# Side-chain substitutions in a minibinder against a FaeA-like protein

The target was a FaeA-like protein from Yersiniaceae.

Target sequence: MEVLSPKKKEIRQLKQRLLYALLTLSPPLTQENELPPQHEWLSTRQLAEYINEGVYRARNLLLEMVANGDAIVSHGSVKNSLRWYPVATEQQRMVAARRKNGARTF

Starting binder sequence: SMTIEEAYKKVDELVKKYPDFNEVKDLKYLIYDILDEVKPEGEELEKIINMLEKFAIENRKELPKMSEEELLKRYKEFYEEIKKALQ

Backbone model:
Amino acid sequence: MEVLSPKKKEIRQLKQRLLYALLTLSPPLTQENELPPQHEWLSTRQLAEYINEGVYRARNLLLEMVANGDAIVSHGSVKNSLRWYPVATEQQRMVAARRKNGARTF
Amino acid sequence: SMTIEEAYKKVDELVKKYPDFNEVKDLKYLIYDILDEVKPEGEELEKIINMLEKFAIENRKELPKMSEEELLKRYKEFYEEIKKALQ
């Protein structure tokens, strides 16, 4: 049992890192607050590389995030990949952007 | 006969024998998903481990070269191949 107890924590941390990547790397909403074209959304491979995992694991984690309401996915493959976009408030995007830009503290 | 815990350990060992590519890491999680779905026992576990090793040996150089869609299709085919072999 304890051999498997860290698994839930690891999955949570990977999903947090995926959400951070989605919030910081995804194209912004248009000026009309509409979703950008899906071919500009992040691919599964881009997100997998960000968390240093394979495409299979990243895809499964992202699908769980969609089920939980944290992300949305393209209807089908776009440029040979499912495409992913965060479901986030403007405040969550601003906080993520500040952490990306402010990480230079020593 | 092999237990499920021993199968998990053998999967981990097998993946470590191959280059540190993220595509090879996926094989571990693919097999974990199969084990959870099929719930194989004894000789079925050994068969899965043998199929994994053969797949890794035959494909390790090509997996990193595949596009995302090709890779997932190849993994799905392998997944289904294992399930079919256990029927």

All structures and binding effects described here were predicted computationally rather than measured.

1. The predicted affinity conferred by L72R roughly equalled that of the starting design, which remained the reference (the best design so far). In binder helix 4, Leu72 had packed against target Val55, Tyr56 and Arg59. Arginine instead hydrogen-bonded to target Ser77, and binder Lys25 gained a salt bridge to target Glu53. Placing a positive charge beside Arg59 may have cancelled these gains.

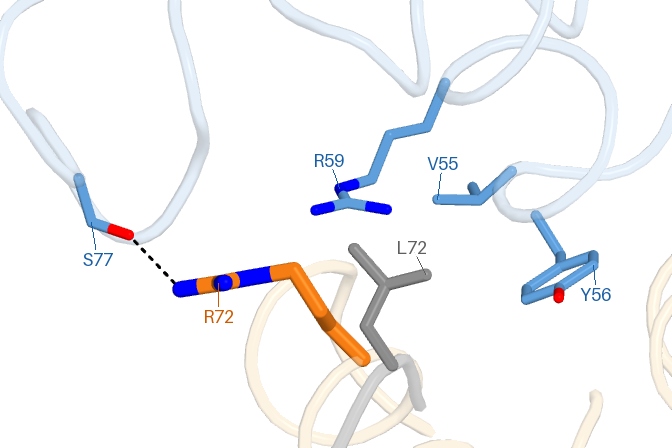
L72R beside target Val55, Tyr56, Arg59 and Ser77, with the old side chain gray, the new one orange and target residues blue. Here and below, any dashes link polar atoms that lie close in one sampled model; the text follows the consensus of the predictions, so the two can differ.

2. Per the model, D26L/L72I probably lowered affinity greatly, and the mutant could not be placed reliably on the target. In binder helix 2, Asp26 had hydrogen-bonded to the backbone of target Val55, Tyr56 and Arg57, which a leucine side chain cannot do. This was a likely cause, although the effect of Ile72 was not separated from it.

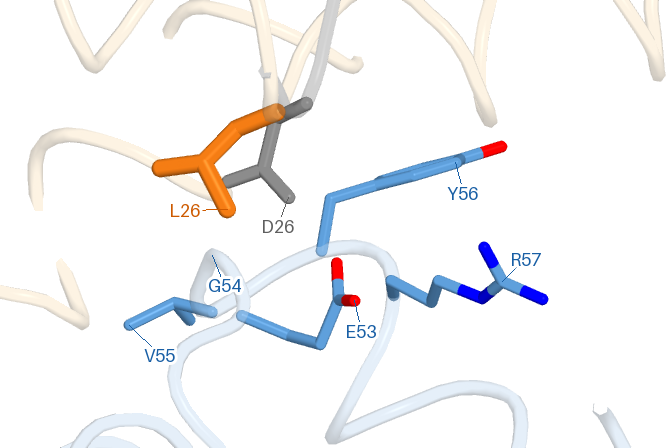
D26L superimposed on the reference pose, with target Glu53 to Arg57.

3. E69L was flagged as likely to leave affinity unchanged and was not retained. Binder Glu69 had hydrogen-bonded to target Ser77 and rested against Asn80, whereas leucine only grazed them. These loop contacts therefore seemed to contribute little.

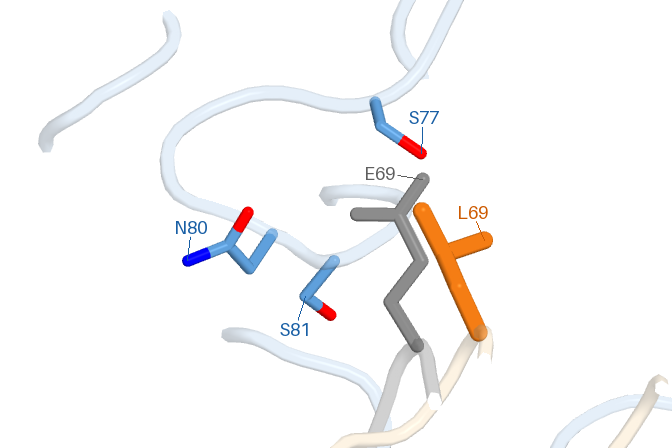
E69L with target Ser77, Asn80 and Ser81.

4. For the L72M mutant, predicted affinity improved, making it the new reference. Methionine kept the packing against target Tyr56 and Arg59 but not Val55, while binder Glu69 settled against target Ser77. A flexible, uncharged chain may have fitted this surface better than branched leucine, without the repulsion expected of arginine.

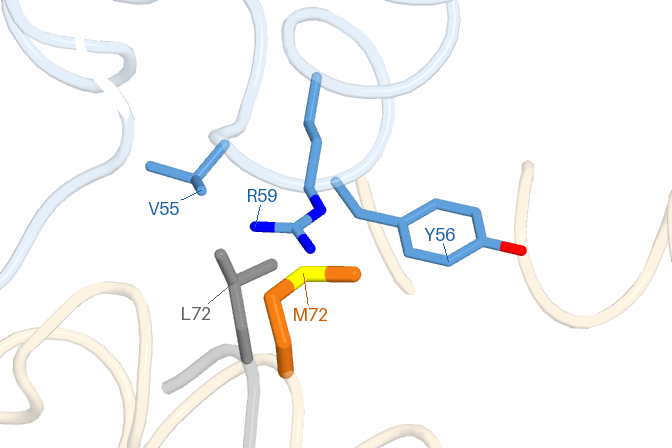
L72M with target Val55, Tyr56 and Arg59.

5. The computed affinity conferred by Y8F/E23Y/D26L/D33A fell far below that of the reference, and no dependable binding geometry emerged. The mutations removed the binder carboxylates linking Glu23 to target Arg45, Asp26 to the target backbone and Asp33 to target Tyr56. Binder Tyr8 had made no stable contact. D26L was again a suspect, but its share could not be isolated.

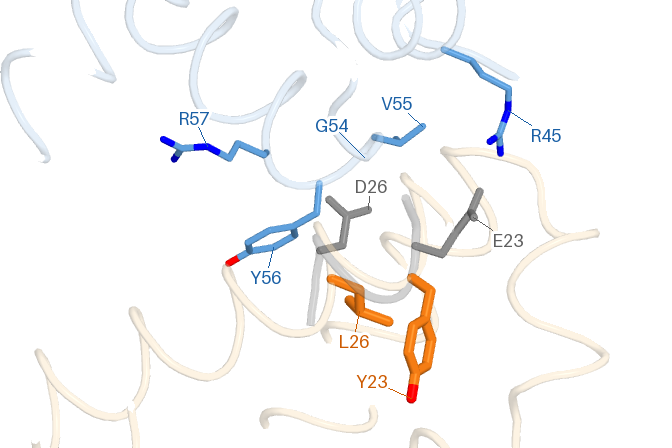
D26L and E23Y superimposed on the reference pose, with target Arg45 and Gly54 to Arg57.

6. According to the model, D26N probably lowered affinity, and it was discarded. Asparagine still lay against target Gly54 and Tyr56, but kept only the backbone hydrogen bond to Arg57. Binder Asn22 also lost its bond to the backbone of target Glu53. Since aspartate and asparagine are similar in size, the result pointed to the carboxylate, whose oxygens can both accept hydrogen bonds from backbone amides.

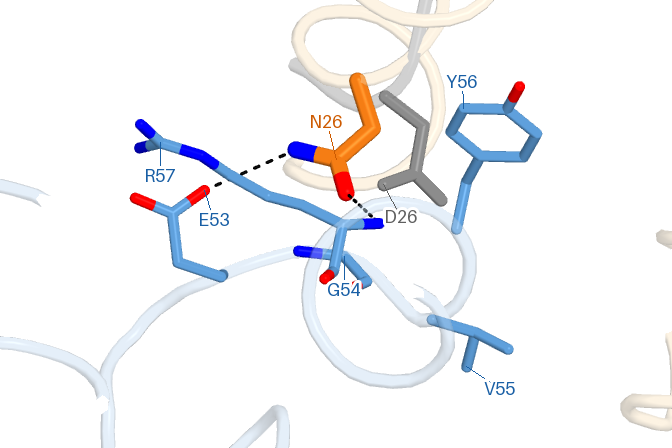
D26N with target Glu53 to Arg57.

7. A56V/S67D registered a predicted affinity gain and became the reference. In the binder loop, Ser67 had only brushed target Arg45 and Asn80, whereas aspartate hydrogen-bonded to Asn80. Binder Lys25 also formed a salt bridge with target Glu53. Position 56, in binder helix 3, made no lasting target contact with either side chain, but valine might have acted through the fold, so neither mutation could be credited alone.

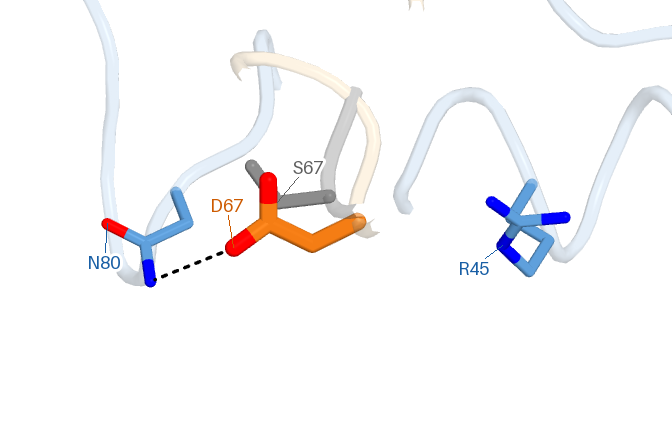
S67D with target Arg45 and Asn80.

8. For the K25F/D67L mutant, modelled affinity declined, and the reference stood. Phenylalanine lost binder Lys25's salt bridge to target Glu53 and its hydrogen bond to the Asn52 backbone, while Leu67 touched target Asn80 without bonding to it. Binder Asn22 released target Glu53, and binder Asp26 lost its bond to target Arg57. New links from binder Tyr29 and Glu69 to target Arg57 and Arg59, respectively, apparently did not compensate.

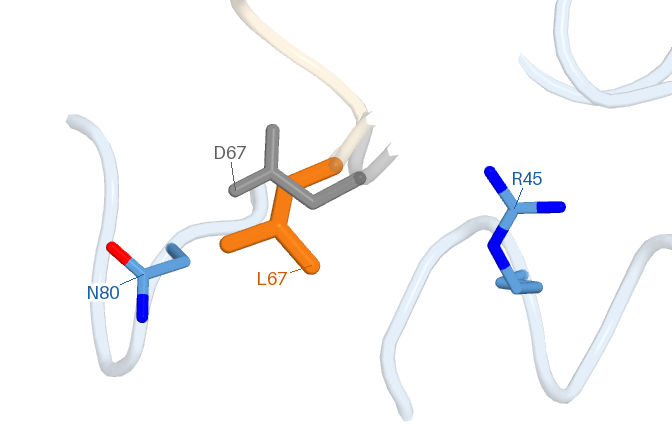
D67L with target Arg45 and Asn80.

9. The predicted affinity conferred by L14I/L30V/Y32E/R74K exceeded that of the reference, and all four mutations were carried forward. In binder helix 2, Glu32 formed a salt bridge with target Lys7, where tyrosine had made no stable contact, and Val30 preserved the packing against target Tyr56. Binder Asp33 now also packed against that ring, and binder Tyr29 hydrogen-bonded to target Arg57, although binder Lys25 and Asp67 lost their bonds to target Asn52 and Asn80. Binder positions 14 and 74 stayed out of the interface. The new charge pair was a plausible contributor but was not tested alone.

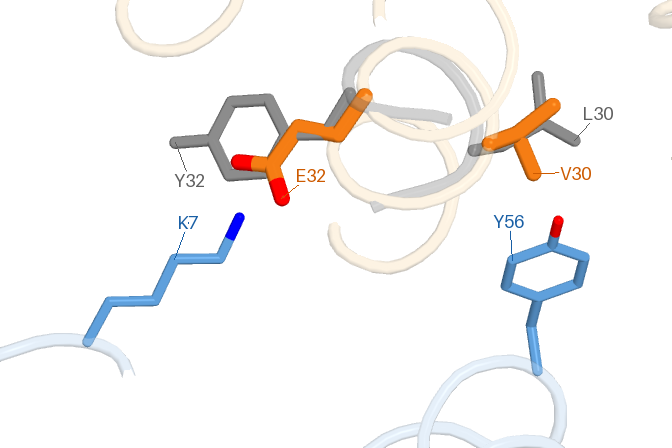
L30V and Y32E with target Lys7 and Tyr56.

10. Per the model, Y8E/D12E/K16A/I82L probably did not alter affinity, and it was not adopted. None of these positions, in binder helices 1 and 4, engaged the target before or after mutation. Binder Asp33 lost its packing against target Tyr56 at no evident cost.

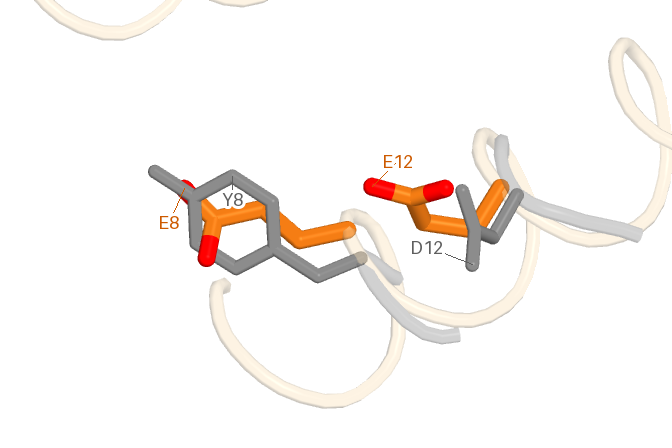
Y8E and D12E, with no target residue near enough to be drawn.

11. L71F was flagged for a large predicted loss of affinity and was rejected. In binder helix 4, Leu71 had lain against target Val55. Phenylalanine reached Tyr56 as well, and binder Asp67 and Glu69 gained contacts with target Asn80, while binder Asn22 lost its packing against target Gly54. These contacts did not explain so large a decline; the bulky ring may have strained the surrounding packing.

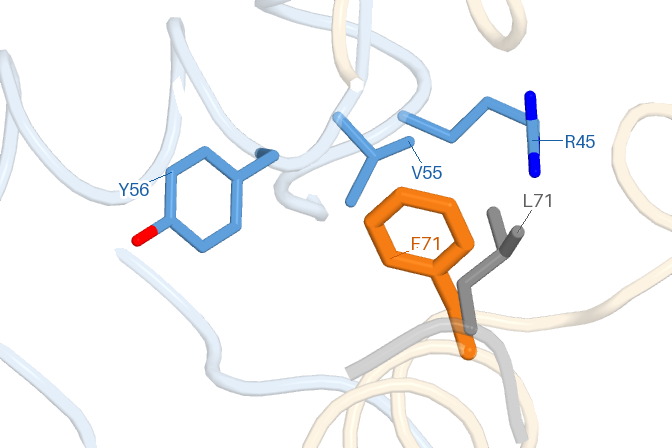
L71F with target Arg45, Val55 and Tyr56.

12. For the V38Q mutant, computed affinity held steady, and valine was kept. Neither side chain at this position in binder helix 2 made a persistent target contact, which probably explained the tolerance of a polar residue.

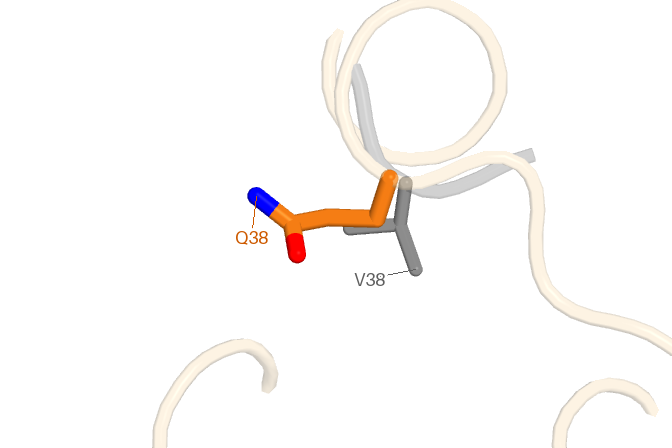
V38Q, with no target residue within drawing range.

13. The affinity expected of I4V approximately matched that of the reference, which was retained. The mutation shortened a hydrophobic side chain in binder helix 1 that lay outside the interface in both forms.

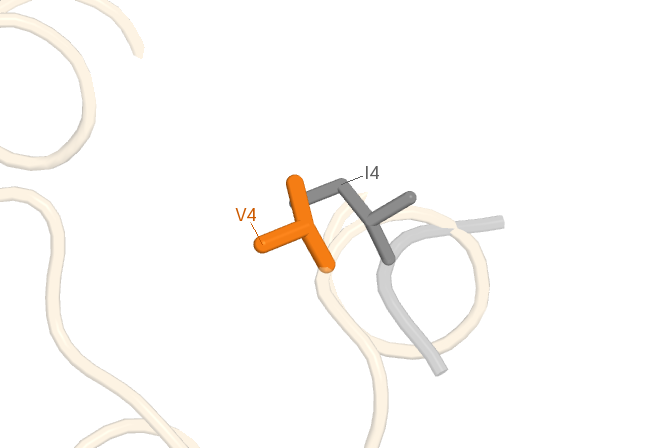
I4V, with no target residue close enough to appear.

14. The model indicated that N22R/D26K/E68T/Y75D probably lowered affinity severely, leaving no credible bound arrangement. Binder Asn22 and Asp26 had held the target backbone between Glu53 and Arg57, and binder Tyr75 had packed against target Tyr56. Binder Glu68 had hydrogen-bonded to target Thr44 and Ser81 and paired with Arg59. Lysine is poorly suited to facing backbone amides, and threonine lacks glutamate's reach and charge, but the loss could not be assigned to one mutation.

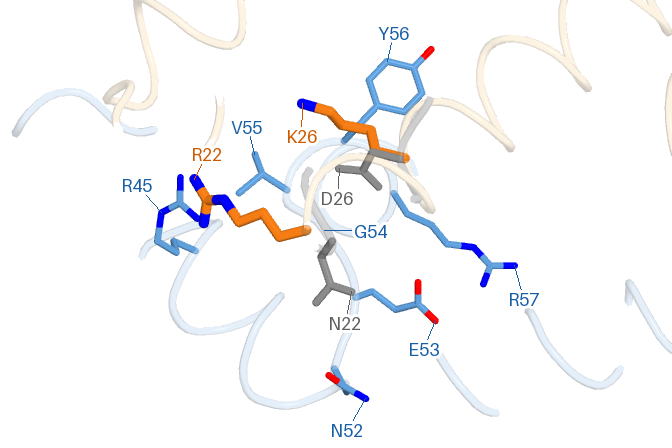
D26K and N22R superimposed on the reference pose, with target Arg45 and Asn52 to Arg57.

15. E69S registered as neutral for predicted affinity and was not carried forward. Serine gave up the glutamate's hydrogen bond to target Ser77 and scarcely reached Asn80, again suggesting that these contacts were dispensable.

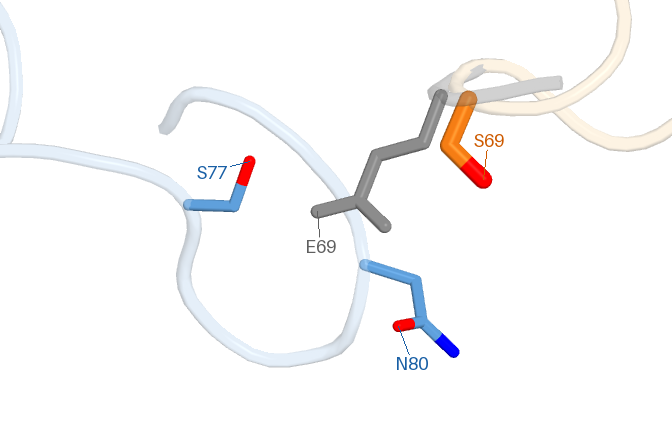
E69S with target Ser77 and Asn80.

16. For the E69A mutant, modelled affinity stayed level, leaving the reference in place. Alanine also lost target Ser77 and made only glancing contact with Asn80. Together with the leucine and serine results, this implied that binder position 69 needed neither charge nor length.

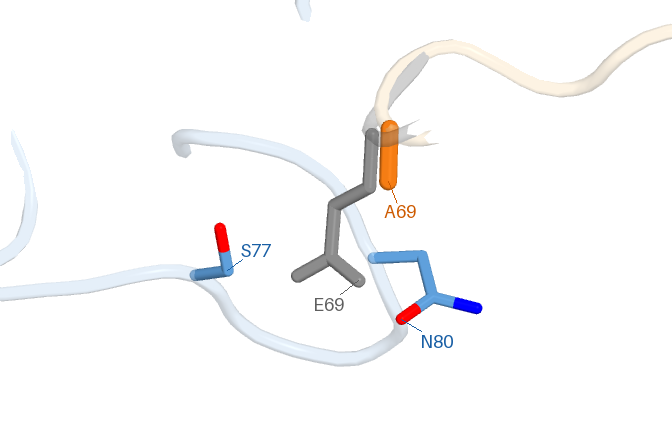
E69A with target Ser77 and Asn80.

17. The predicted affinity conferred by N22R/D26A/E68K/E69K trailed that of the reference by a wide margin, and the binder's placement became uncertain. Ala26 could not reproduce the aspartate's bonds to the target backbone, while binder Lys68 would bring positive charge towards target Arg59. Both were plausible causes, although the joint mutation left their contributions unresolved.

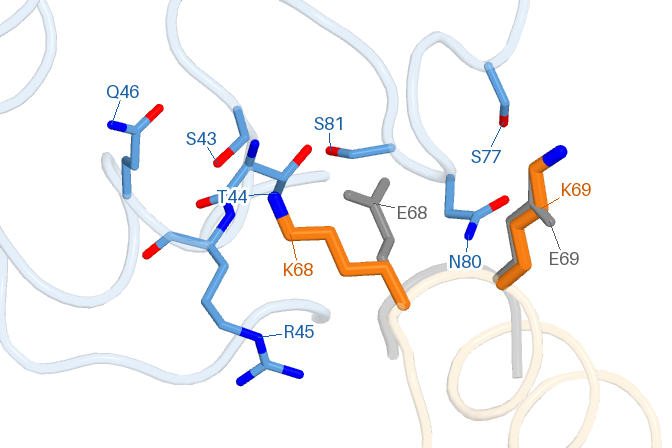
E68K and E69K superimposed on the reference pose, with target residues including Thr44, Arg45, Ser77, Asn80 and Ser81.

18. Per the model, I14L/V30L/E32Y/V38P probably reduced affinity sharply, and it was rejected. Restoring binder Tyr32 removed the salt bridge to target Lys7, while Leu30 still contacted target Tyr56. Binder Asn22, Lys25 and Tyr29 lost interactions with target Gly54, Glu53 and Tyr56, respectively, although contacts with target Asn52, Val55 and Asn80 were gained. Binder positions 14 and 38 remained outside the interface, but proline may have distorted helix 2, so the three reversions were not necessarily the whole cause.

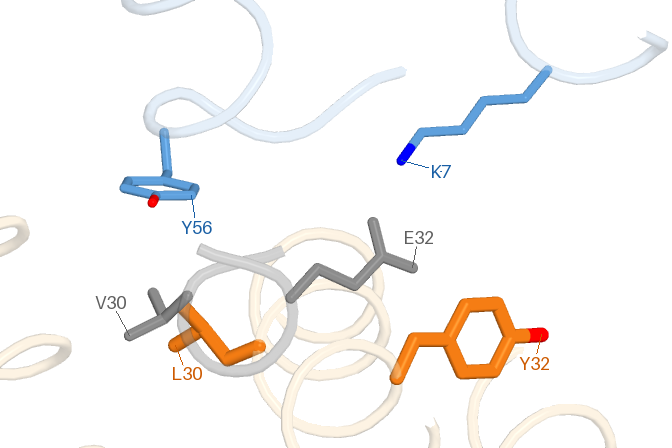
V30L and E32Y with target Lys7 and Tyr56.

The best design overall was mutant 9, which carried L14I/L30V/Y32E/A56V/S67D/L72M/R74K. Its predicted binding was far better than that of the starting design, and its interface was modelled with confidence.

Final binder sequence: SMTIEEAYKKVDEIVKKYPDFNEVKDLKYVIEDILDEVKPEGEELEKIINMLEKFVIENRKELPKMDEEELMKKYKEFYEEIKKALQ

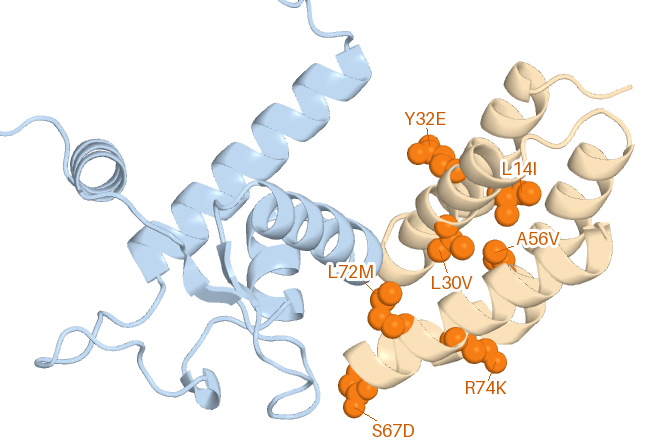
The final complex, with the target pale blue, the binder pale orange and side chains differing from the start shown as orange spheres.

The predictions favored a binder that presented helices 2 and 4 around target Val55 and Tyr56. The clearest preference was for aspartate at binder position 26, bonded to the target backbone, where even asparagine fell short. Binder Tyr29, Val30, Met72 and Tyr75 supplied aromatic and hydrophobic packing around target Tyr56, with methionine preferred at 72, while binder Leu71 covered target Val55.

Around this center, the favored design paired binder Glu23, Glu32 and Glu68 with target Arg45, Lys7 and Arg59, and binder Lys25 with target Glu53, while binder Asn22 and Asp33 added hydrogen bonds. These positions were varied only in combination, so their individual importance was less certain. Binder position 69 and several sites in helix 1 tolerated substitution. The predictions argued against replacing Asp26 or placing a bulky ring at 71 and, more tentatively, against removing the complementary charges or introducing proline into helix 2.